Side-chain preferences of a nanobody modelled against an EfeO-type cupredoxin-like protein

The target was a bacterial EfeO-type cupredoxin-like domain-containing protein, with the sequence: MKFLYAILLLTPLVGYATETEFTLVIKDHKFEPAELVVPAGEKVKLFVVNKDASPEEFESYTLNREKVVAGNSTIKIYIGPLKPGRYPFIGEFNQATAQGVIVAK

The starting nanobody, numbered sequentially along its chain, was: QVQLQESGGGLVQPGGSLRLSCAASGFTISYYWHYWVRQAPGEGREWVSVIDPVTGIGYYADSVKGRFTIARDNVKNTLYLLMDSLKSDDTAVYYCAAYLKYDESDARSMHWGQGTQVTVSS

Structure prediction before any mutation:
């Protein structure tokens, strides 16, 4: 007769992977999220997904990046490795509403 | 050598019209996004219009929509800005510009013309 009452507690293995792919969405001439946290010291792939019918231009002097995204389209932008800090960006074609910041931590 | 050269500016009365030209050399305009940008005295630059190289569709800042038309002539390798119903607020130096790099890792690579003055005065 088997008296096996040992319940193996399966704790989920919480893998700590540094996320290096991120998404910014353009909708209604605004970036979502307006603040994007990325890992400092890592090369980051940023997808910019434009859900508006009009084009936009992701522009950041501090990231030294400038790239047009057509309406209803997605582009990739590689950034970093970044030092810890704040890196503002805008949408050139809708500067009053399309603003954001990348925060490297 | 990449060059953009604007022309067609001048003095015009309110309600008047102008056609700006931007002759491009050293590259083919139909492959790249092209812009008209303006700068009024003591102000930052303001984008005016952009043309999608694939579709040929023009897009406009709200301040000029319905009054300005961007166009291109691929045979002459020339970009145009047709400006109608001009207002005093349209007074500025107008630049054409092109973004010539689309590499994902590229640094900023906007090329600018020398500018042409548009003055709308009564």
């Amino acid at each position: 007769m088997k008296f096996l009452y040992a319940i193996l507690l399966l704790t989920p293995l919480v893998g700590y992977a540094t996320e290096t792919e991120f998404t910014l969405v353009i909708k209604d001439h605004k970036f979502e999220p307006a603040e994007l946290v990325v890992p400092a010291g890592e090369k980051v792939k940023l997808f910019v997904v434009n859900k508006d019918a009009s084009p936009e231009e992701f522009e950041s002097y501090t990231l030294n990046r400038e790239k047009v995204v057509a309406g209803n389209s997605t582009i990739k932008i590689y950034i970093g490795p970044l030092k810890p800090g704040r890196y503002p960006f805008i949408g050139e074609f809708n500067q009053a509403t399309a603003q954001g910041v990348i925060v490297a931590k | 050598q990449v060059q953009l050269q604007e022309s067609g500016g001048g003095l015009v009365q309110p309600g008047g019209s102008l056609r700006l030209s931007c002759a491009a050399s050293g590259f083919t305009i139909s492959y790249y996004w092209h812009y008209w940008v303006r700068q009024a005295p003591g102000e930052g630059r303001e984008w005016v219009s952009v043309i999608d190289p694939v579709t040929g569709i023009g897009y406009y800042a709200d301040s000029v929509k319905g009054r300005f038309t961007i166009a291109r002539d691929n045979v002459k390798n020339t970009l145009y800005l047709l400006m109608d119903s001009l207002k005093s607020d349209d007074t500025a130096v107008y630049y054409c510009a092109a973004y010539l790099k689309y590499d994902e890792s590229d640094a900023r690579s906007m090329h600018w013309g020398q500018g042409t003055q548009v003055t709308v005065s009564s």

All structures and changes in binding described here came from computation, and none was measured.

The first round changed Y to W at position 35, in CDR1 of the binder, where the tyrosine had rested against target residues E57, V68 and F93. This variant was predicted to be a weaker binder than the starting design, which remained the running best. It could not be placed on the target with confidence, possibly because the larger indole ring did not fit the space occupied by the tyrosine.

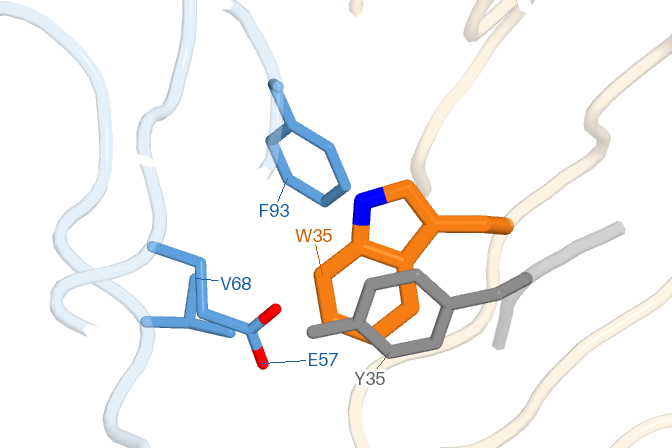
Y to W at position 35, with the old side chain in gray, the new one in orange and target residues E57, V68 and F93 in blue. Throughout, dashed lines are the polar contacts of just the one model drawn; a bond that most other predictions lack is treated as absent in the text.

The second round changed E to P at position 104, a CDR3 residue that lay against target Y78. The proline form was modelled as gripping the target less tightly and was set aside. No reliable binding arrangement emerged. Proline restricts the backbone and lacks an amide hydrogen, so it may have disturbed the shape of the loop.

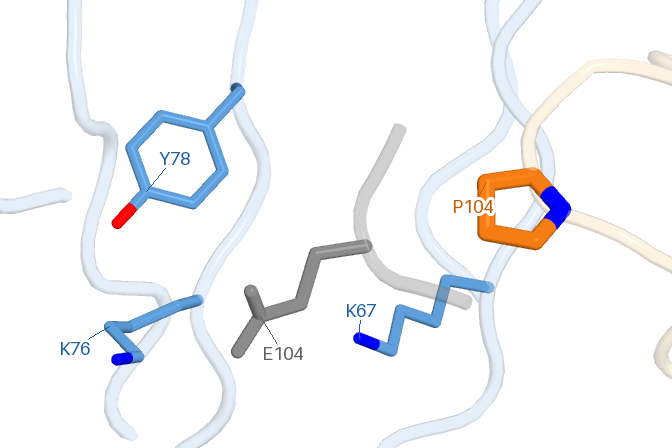
E to P at position 104, with the variant laid onto the earlier pose beside target K67, K76 and Y78.

In the third round, the mutation was D to S at position 103, where the aspartate had no persistent contact with the target. Its predicted effect was to weaken binding, and the aspartate was retained. The position of the variant on the target was uncertain, and direct contacts did not explain the loss.

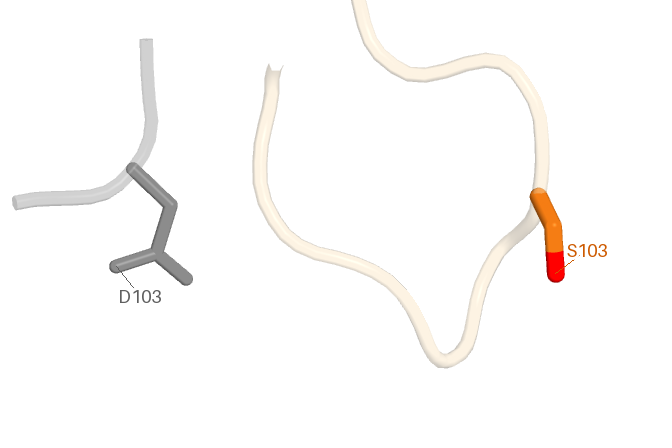
D to S at position 103, with the variant laid onto the earlier pose and no target residue near enough to be drawn.

The fourth round changed Y to H at position 59 in CDR2, where the tyrosine covered target S54 and P55. The mutation impaired computed binding and was not kept. The histidine variant had no well-defined placement. Aromatic rings often stack favorably on proline, and the smaller, more polar imidazole was perhaps a poorer partner for target P55.

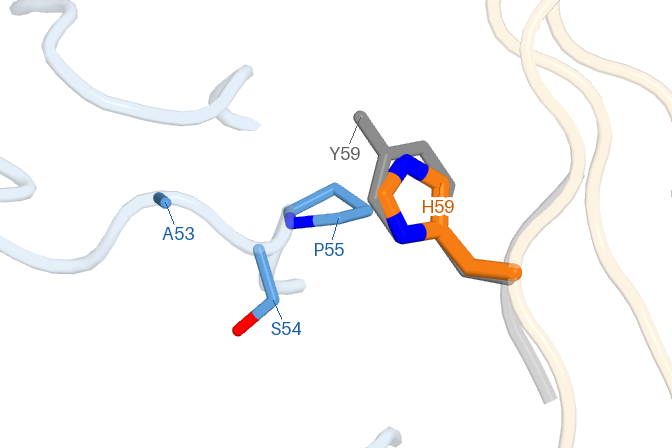
Y to H at position 59, shown with target A53, S54 and P55.

The fifth round changed M to K at position 110 in CDR3, where the methionine leaned on target E66. The lysine variant was predicted to be a far stronger binder than the running best and took its place. K110 still lay against target E66 and now formed salt bridges with target E57 and E66. The large gain probably arose because a flexible, positively charged side chain complemented an acidic patch that methionine could only cover.

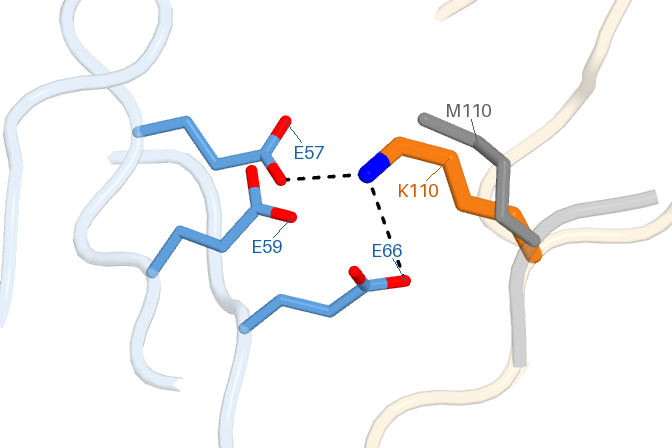
M to K at position 110, shown with target E57, E59 and E66.

The sixth round combined E to D at position 104 with R to Y at position 108. Binder E104 had touched target Y78. Binder R108 had formed salt bridges with target E59 and E66, lain along Y61, N64, R65 and E66, and shared a backbone hydrogen bond with N64. The doubly mutated form was expected to grip less tightly and was dropped. D104 had no lasting contact, and Y108 simply rested on target E66 and K67, although binder K110 gained a salt bridge with target E59. Contacts lost at either position could have been responsible.

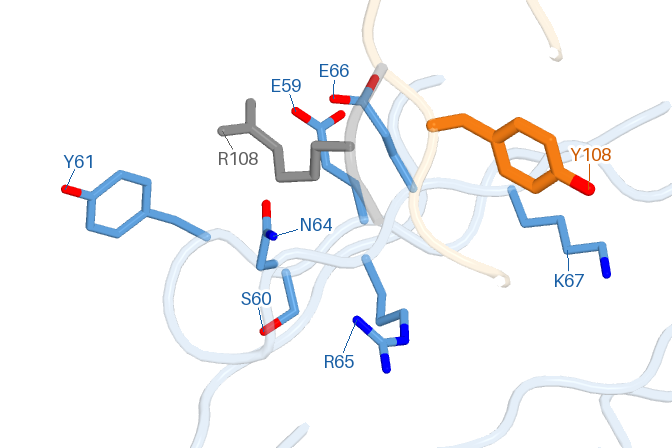
R to Y at position 108, among target residues including E59, Y61, N64, E66 and K67.

The seventh round paired R to M at position 108 with S to R at position 109. Binder R108 held the contacts just described, while S109 made a backbone hydrogen bond to target E66. Together the mutations strengthened predicted binding, and the variant became the running best. M108 only grazed target E66, whereas R109 lay against it and hydrogen-bonded to both the backbone and side chain of target N64. Arginine may have been better situated one position along the loop, but this round did not separate the mutations.

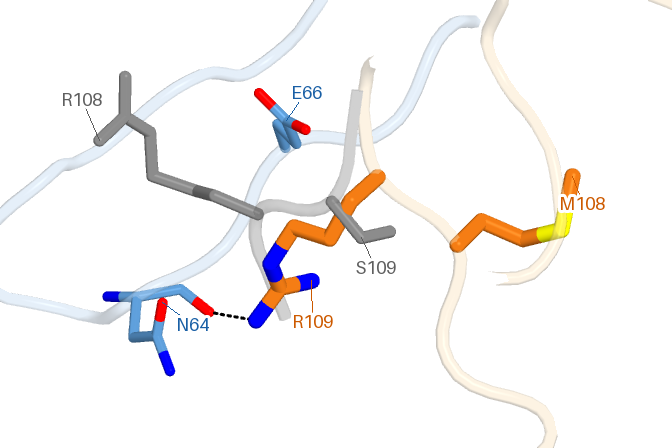
R to M at position 108 and S to R at position 109, with the old binder laid onto the new pose beside target N64 and E66.

The eighth round changed R to Y at position 109, replacing the arginine that engaged target N64 and E66. The tyrosine variant was computed to be a weaker binder than the running best, so arginine stayed. Y109 found no stable partner, and binder K110 lost its backbone hydrogen bond to target E66 while coming to rest against that residue. A rigid ring apparently could not reproduce the reach and hydrogen bonding of arginine.

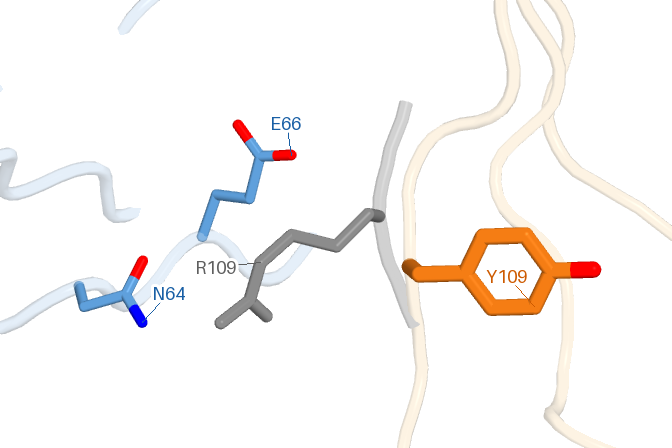
R to Y at position 109, shown with target N64 and E66.

The ninth round changed W to M at position 33 in CDR1, where the tryptophan spanned target P55, V68 and A70. The methionine form was predicted to grip far less tightly and was discarded. It could not be positioned reliably. Since methionine is also hydrophobic, the result suggested that this nonpolar patch needed the breadth and rigidity of the indole ring.

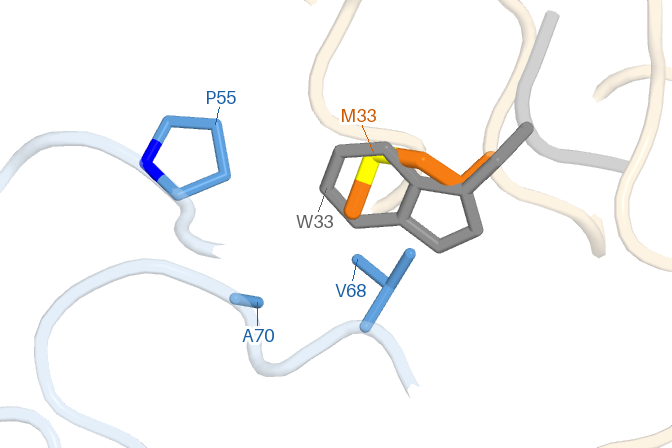
W to M at position 33, shown with target P55, V68 and A70.

In the tenth round, the mutation was Y to F at position 99 in CDR3. The tyrosine lay along target E66, K67 and V68 and hydrogen-bonded to the backbone of E66. The modelled effect was to weaken binding, and tyrosine was kept. F99 touched the same residues but made no hydrogen bond. Because the side chains differ only by a hydroxyl group, that missing bond was the likely cause.

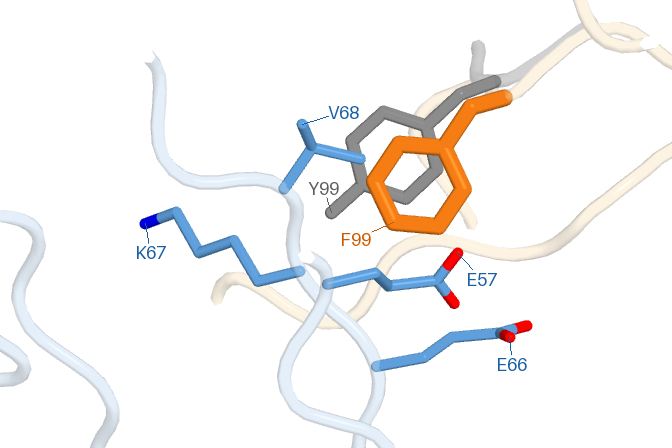
Y to F at position 99, shown with target E57, E66, K67 and V68.

The eleventh round combined M to R at position 108 with R to H at position 109. The methionine had brushed target E66, and the arginine had bonded to target N64 and rested on E66. The pair impaired predicted binding and was not carried forward. R108 recovered its salt bridges with target E59 and E66 and lay along N64, R65 and E66, and binder K110 settled against E66. H109, however, made only marginal contact with target E66. The restored salt bridges seemingly did not compensate for the lost hydrogen bonds to target N64.

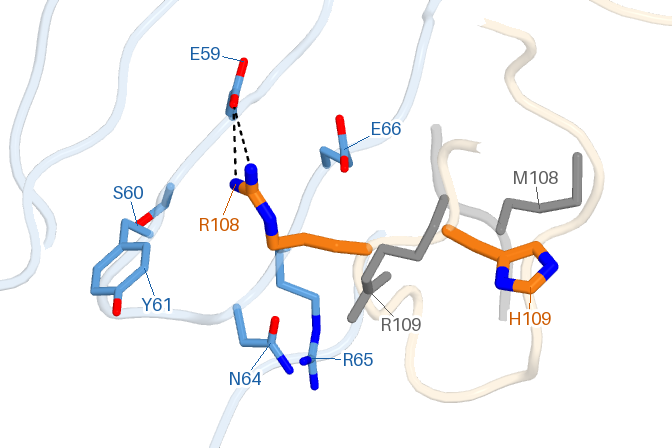
M to R at position 108 and R to H at position 109, with the old binder laid onto the new pose near target E59, N64, R65 and E66.

The twelfth round changed Y to F at position 99 and R to F at position 109, where the original residues hydrogen-bonded to target E66 and N64, respectively. This variant was predicted to be a far weaker binder than the running best and was rejected. The binder shifted, leaving F99 against target E57, E66 and V68 and F109 without a steady partner. Binder D106 gained a salt bridge with target K67, but binder K110 lost its backbone hydrogen bond to target E66. The size of the loss was consistent with several polar anchors failing together.

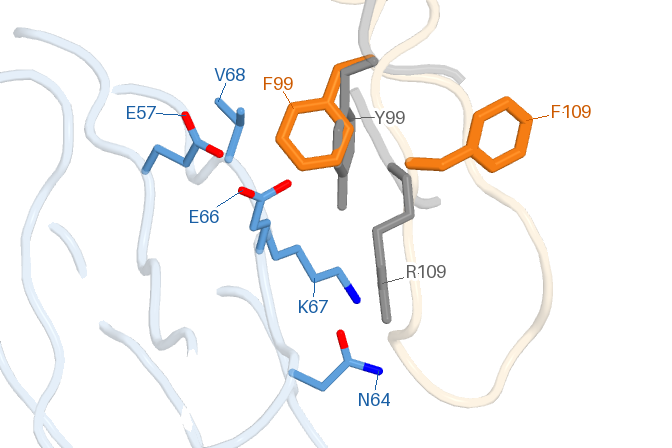
Y to F at position 99 and R to F at position 109, shown with target E57, N64, E66, K67 and V68.

The thirteenth round paired Y to W at position 99 with K to Y at position 110. Y99 had lain along target E66, K67 and V68, K110 had formed salt bridges with target E57, E59 and E66, and both had hydrogen-bonded to E66. The resulting form was modelled as gripping far less tightly and was set aside. No dependable complex was obtained. Removing the charge and crowding the site with larger rings were both plausible causes, and their effects could not be separated.

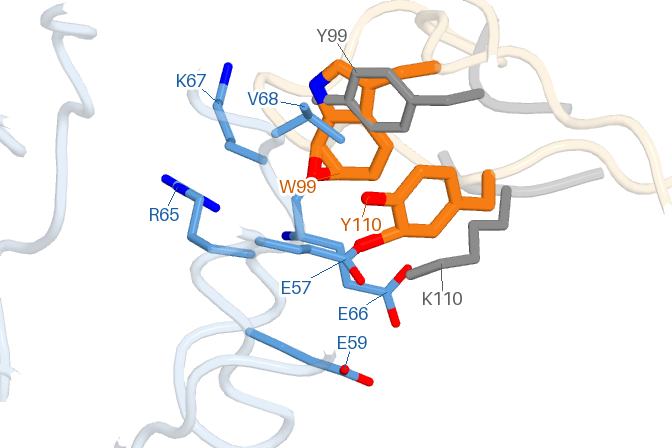
K to Y at position 110 and Y to W at position 99, among target residues including E57, E59, E66 and V68.

The fourteenth round changed M to H at position 108, where the methionine made only glancing contact with target E66. The computed effect was to weaken binding, so methionine remained. H108 lightly touched target E66 and K67, and the binder moved on the target. These faint contacts offered no clear explanation.

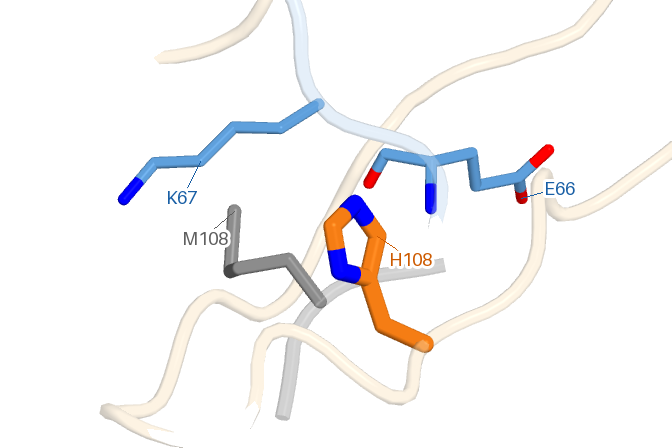
M to H at position 108, shown with target E66 and K67.

The fifteenth round changed V to F at position 50 in CDR2, where the valine sat against target F93. The mutation greatly impaired predicted binding and was not retained. The variant had no convincing placement. Binder Y35 and W47 also bordered target F93, so the added ring probably filled the space that received this target side chain.

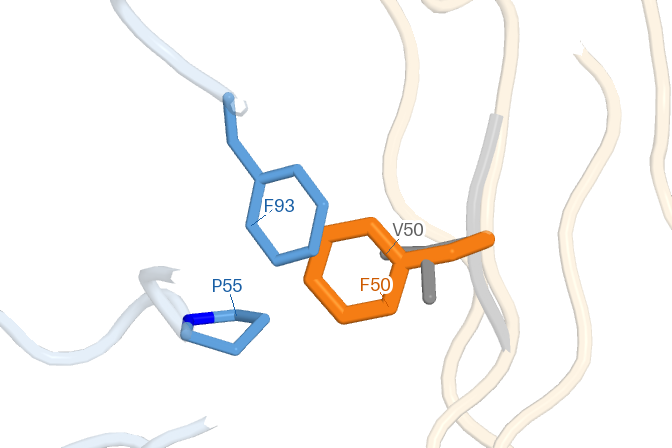
V to F at position 50, with the variant laid onto the earlier pose beside target P55 and F93.

In the sixteenth round, the mutation was A to E at position 107, a CDR3 site with no sustained target contact. The glutamate variant was predicted to be a stronger binder than the running best and replaced it. E107 formed a salt bridge with target K67. The longer, acidic side chain apparently reached a positive charge beside the acidic patch that alanine had left unused.

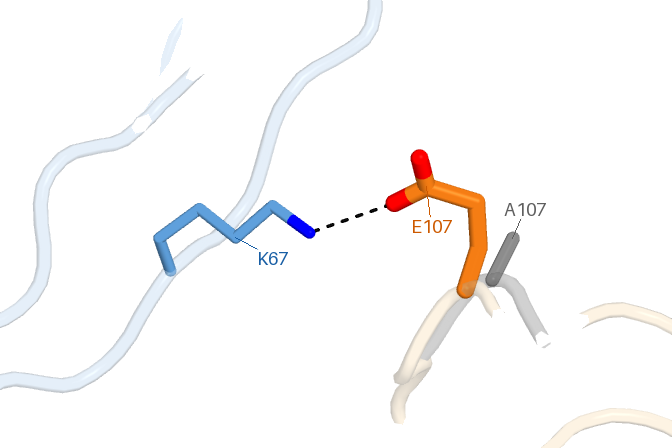
A to E at position 107, shown with target K67.

The seventeenth round combined V to T at position 54 in CDR2 with M to R at position 108. The valine had no regular target contact, and the methionine only skimmed target E66. This form was expected to grip far less tightly, and the running best was unchanged. T54 likewise found no partner, and R108 merely brushed target E66 and K67. The salt bridges from binder E107 to target K67 and from binder K110 to target E59 disappeared. An arginine beside binder R109 and K110 may have upset the charge pairing of the loop, although a contribution from T54 could not be excluded.

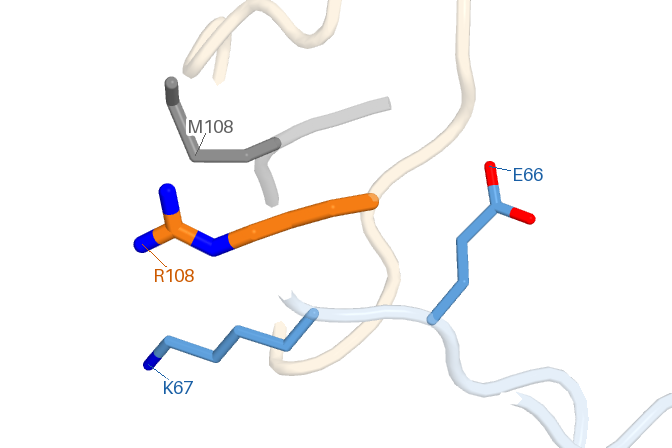
M to R at position 108, shown with target E66 and K67.

The best design overall came from the sixteenth round and carried A to E at position 107, R to M at position 108, S to R at position 109 and M to K at position 110. It was predicted to bind far more strongly than the starting design, with a confidently modelled interface. Its sequence was: QVQLQESGGGLVQPGGSLRLSCAASGFTISYYWHYWVRQAPGEGREWVSVIDPVTGIGYYADSVKGRFTIARDNVKNTLYLLMDSLKSDDTAVYYCAAYLKYDESDEMRKHWGQGTQVTVSS

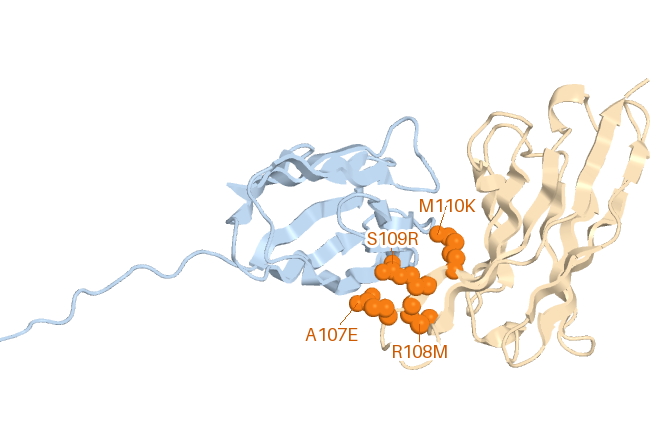
The whole final complex, with the target in pale blue, the binder in pale orange and the side chains that differ from the start as orange spheres.

Taken together, the predictions favored a CDR3 that matched the charges and hydrogen-bonding groups on the target's strands. Lysine at binder position 110, facing target E57, E59 and E66, gave the largest predicted gain. It was supported by arginine at 109, bonded to target N64 despite the nearby like charge of target R65, by glutamate at 107, paired with target K67, and by tyrosine at 99, whose hydroxyl reached the backbone of target E66. Methionine was preferred to histidine at 108, and neither variant that restored arginine there was favored, suggesting that the placement of positive charge mattered more than its amount.

Elsewhere, the predictions favored a close fit of aromatic and nonpolar side chains. On the binder, this meant tryptophan at 33 over target P55, V68 and A70, tyrosine at 59 against target S54 and P55, and tyrosine at 35, hydrogen-bonded to target E57. Binder Y35, the small V50 and W47, which was never varied, together surrounded target F93. The changes to avoid, on this computed evidence, were larger side chains at binder positions 35 and 50, smaller ones at 33 and 59, loss of the hydroxyl at 99, rings in place of arginine at 109, and serine at 103 or proline at 104.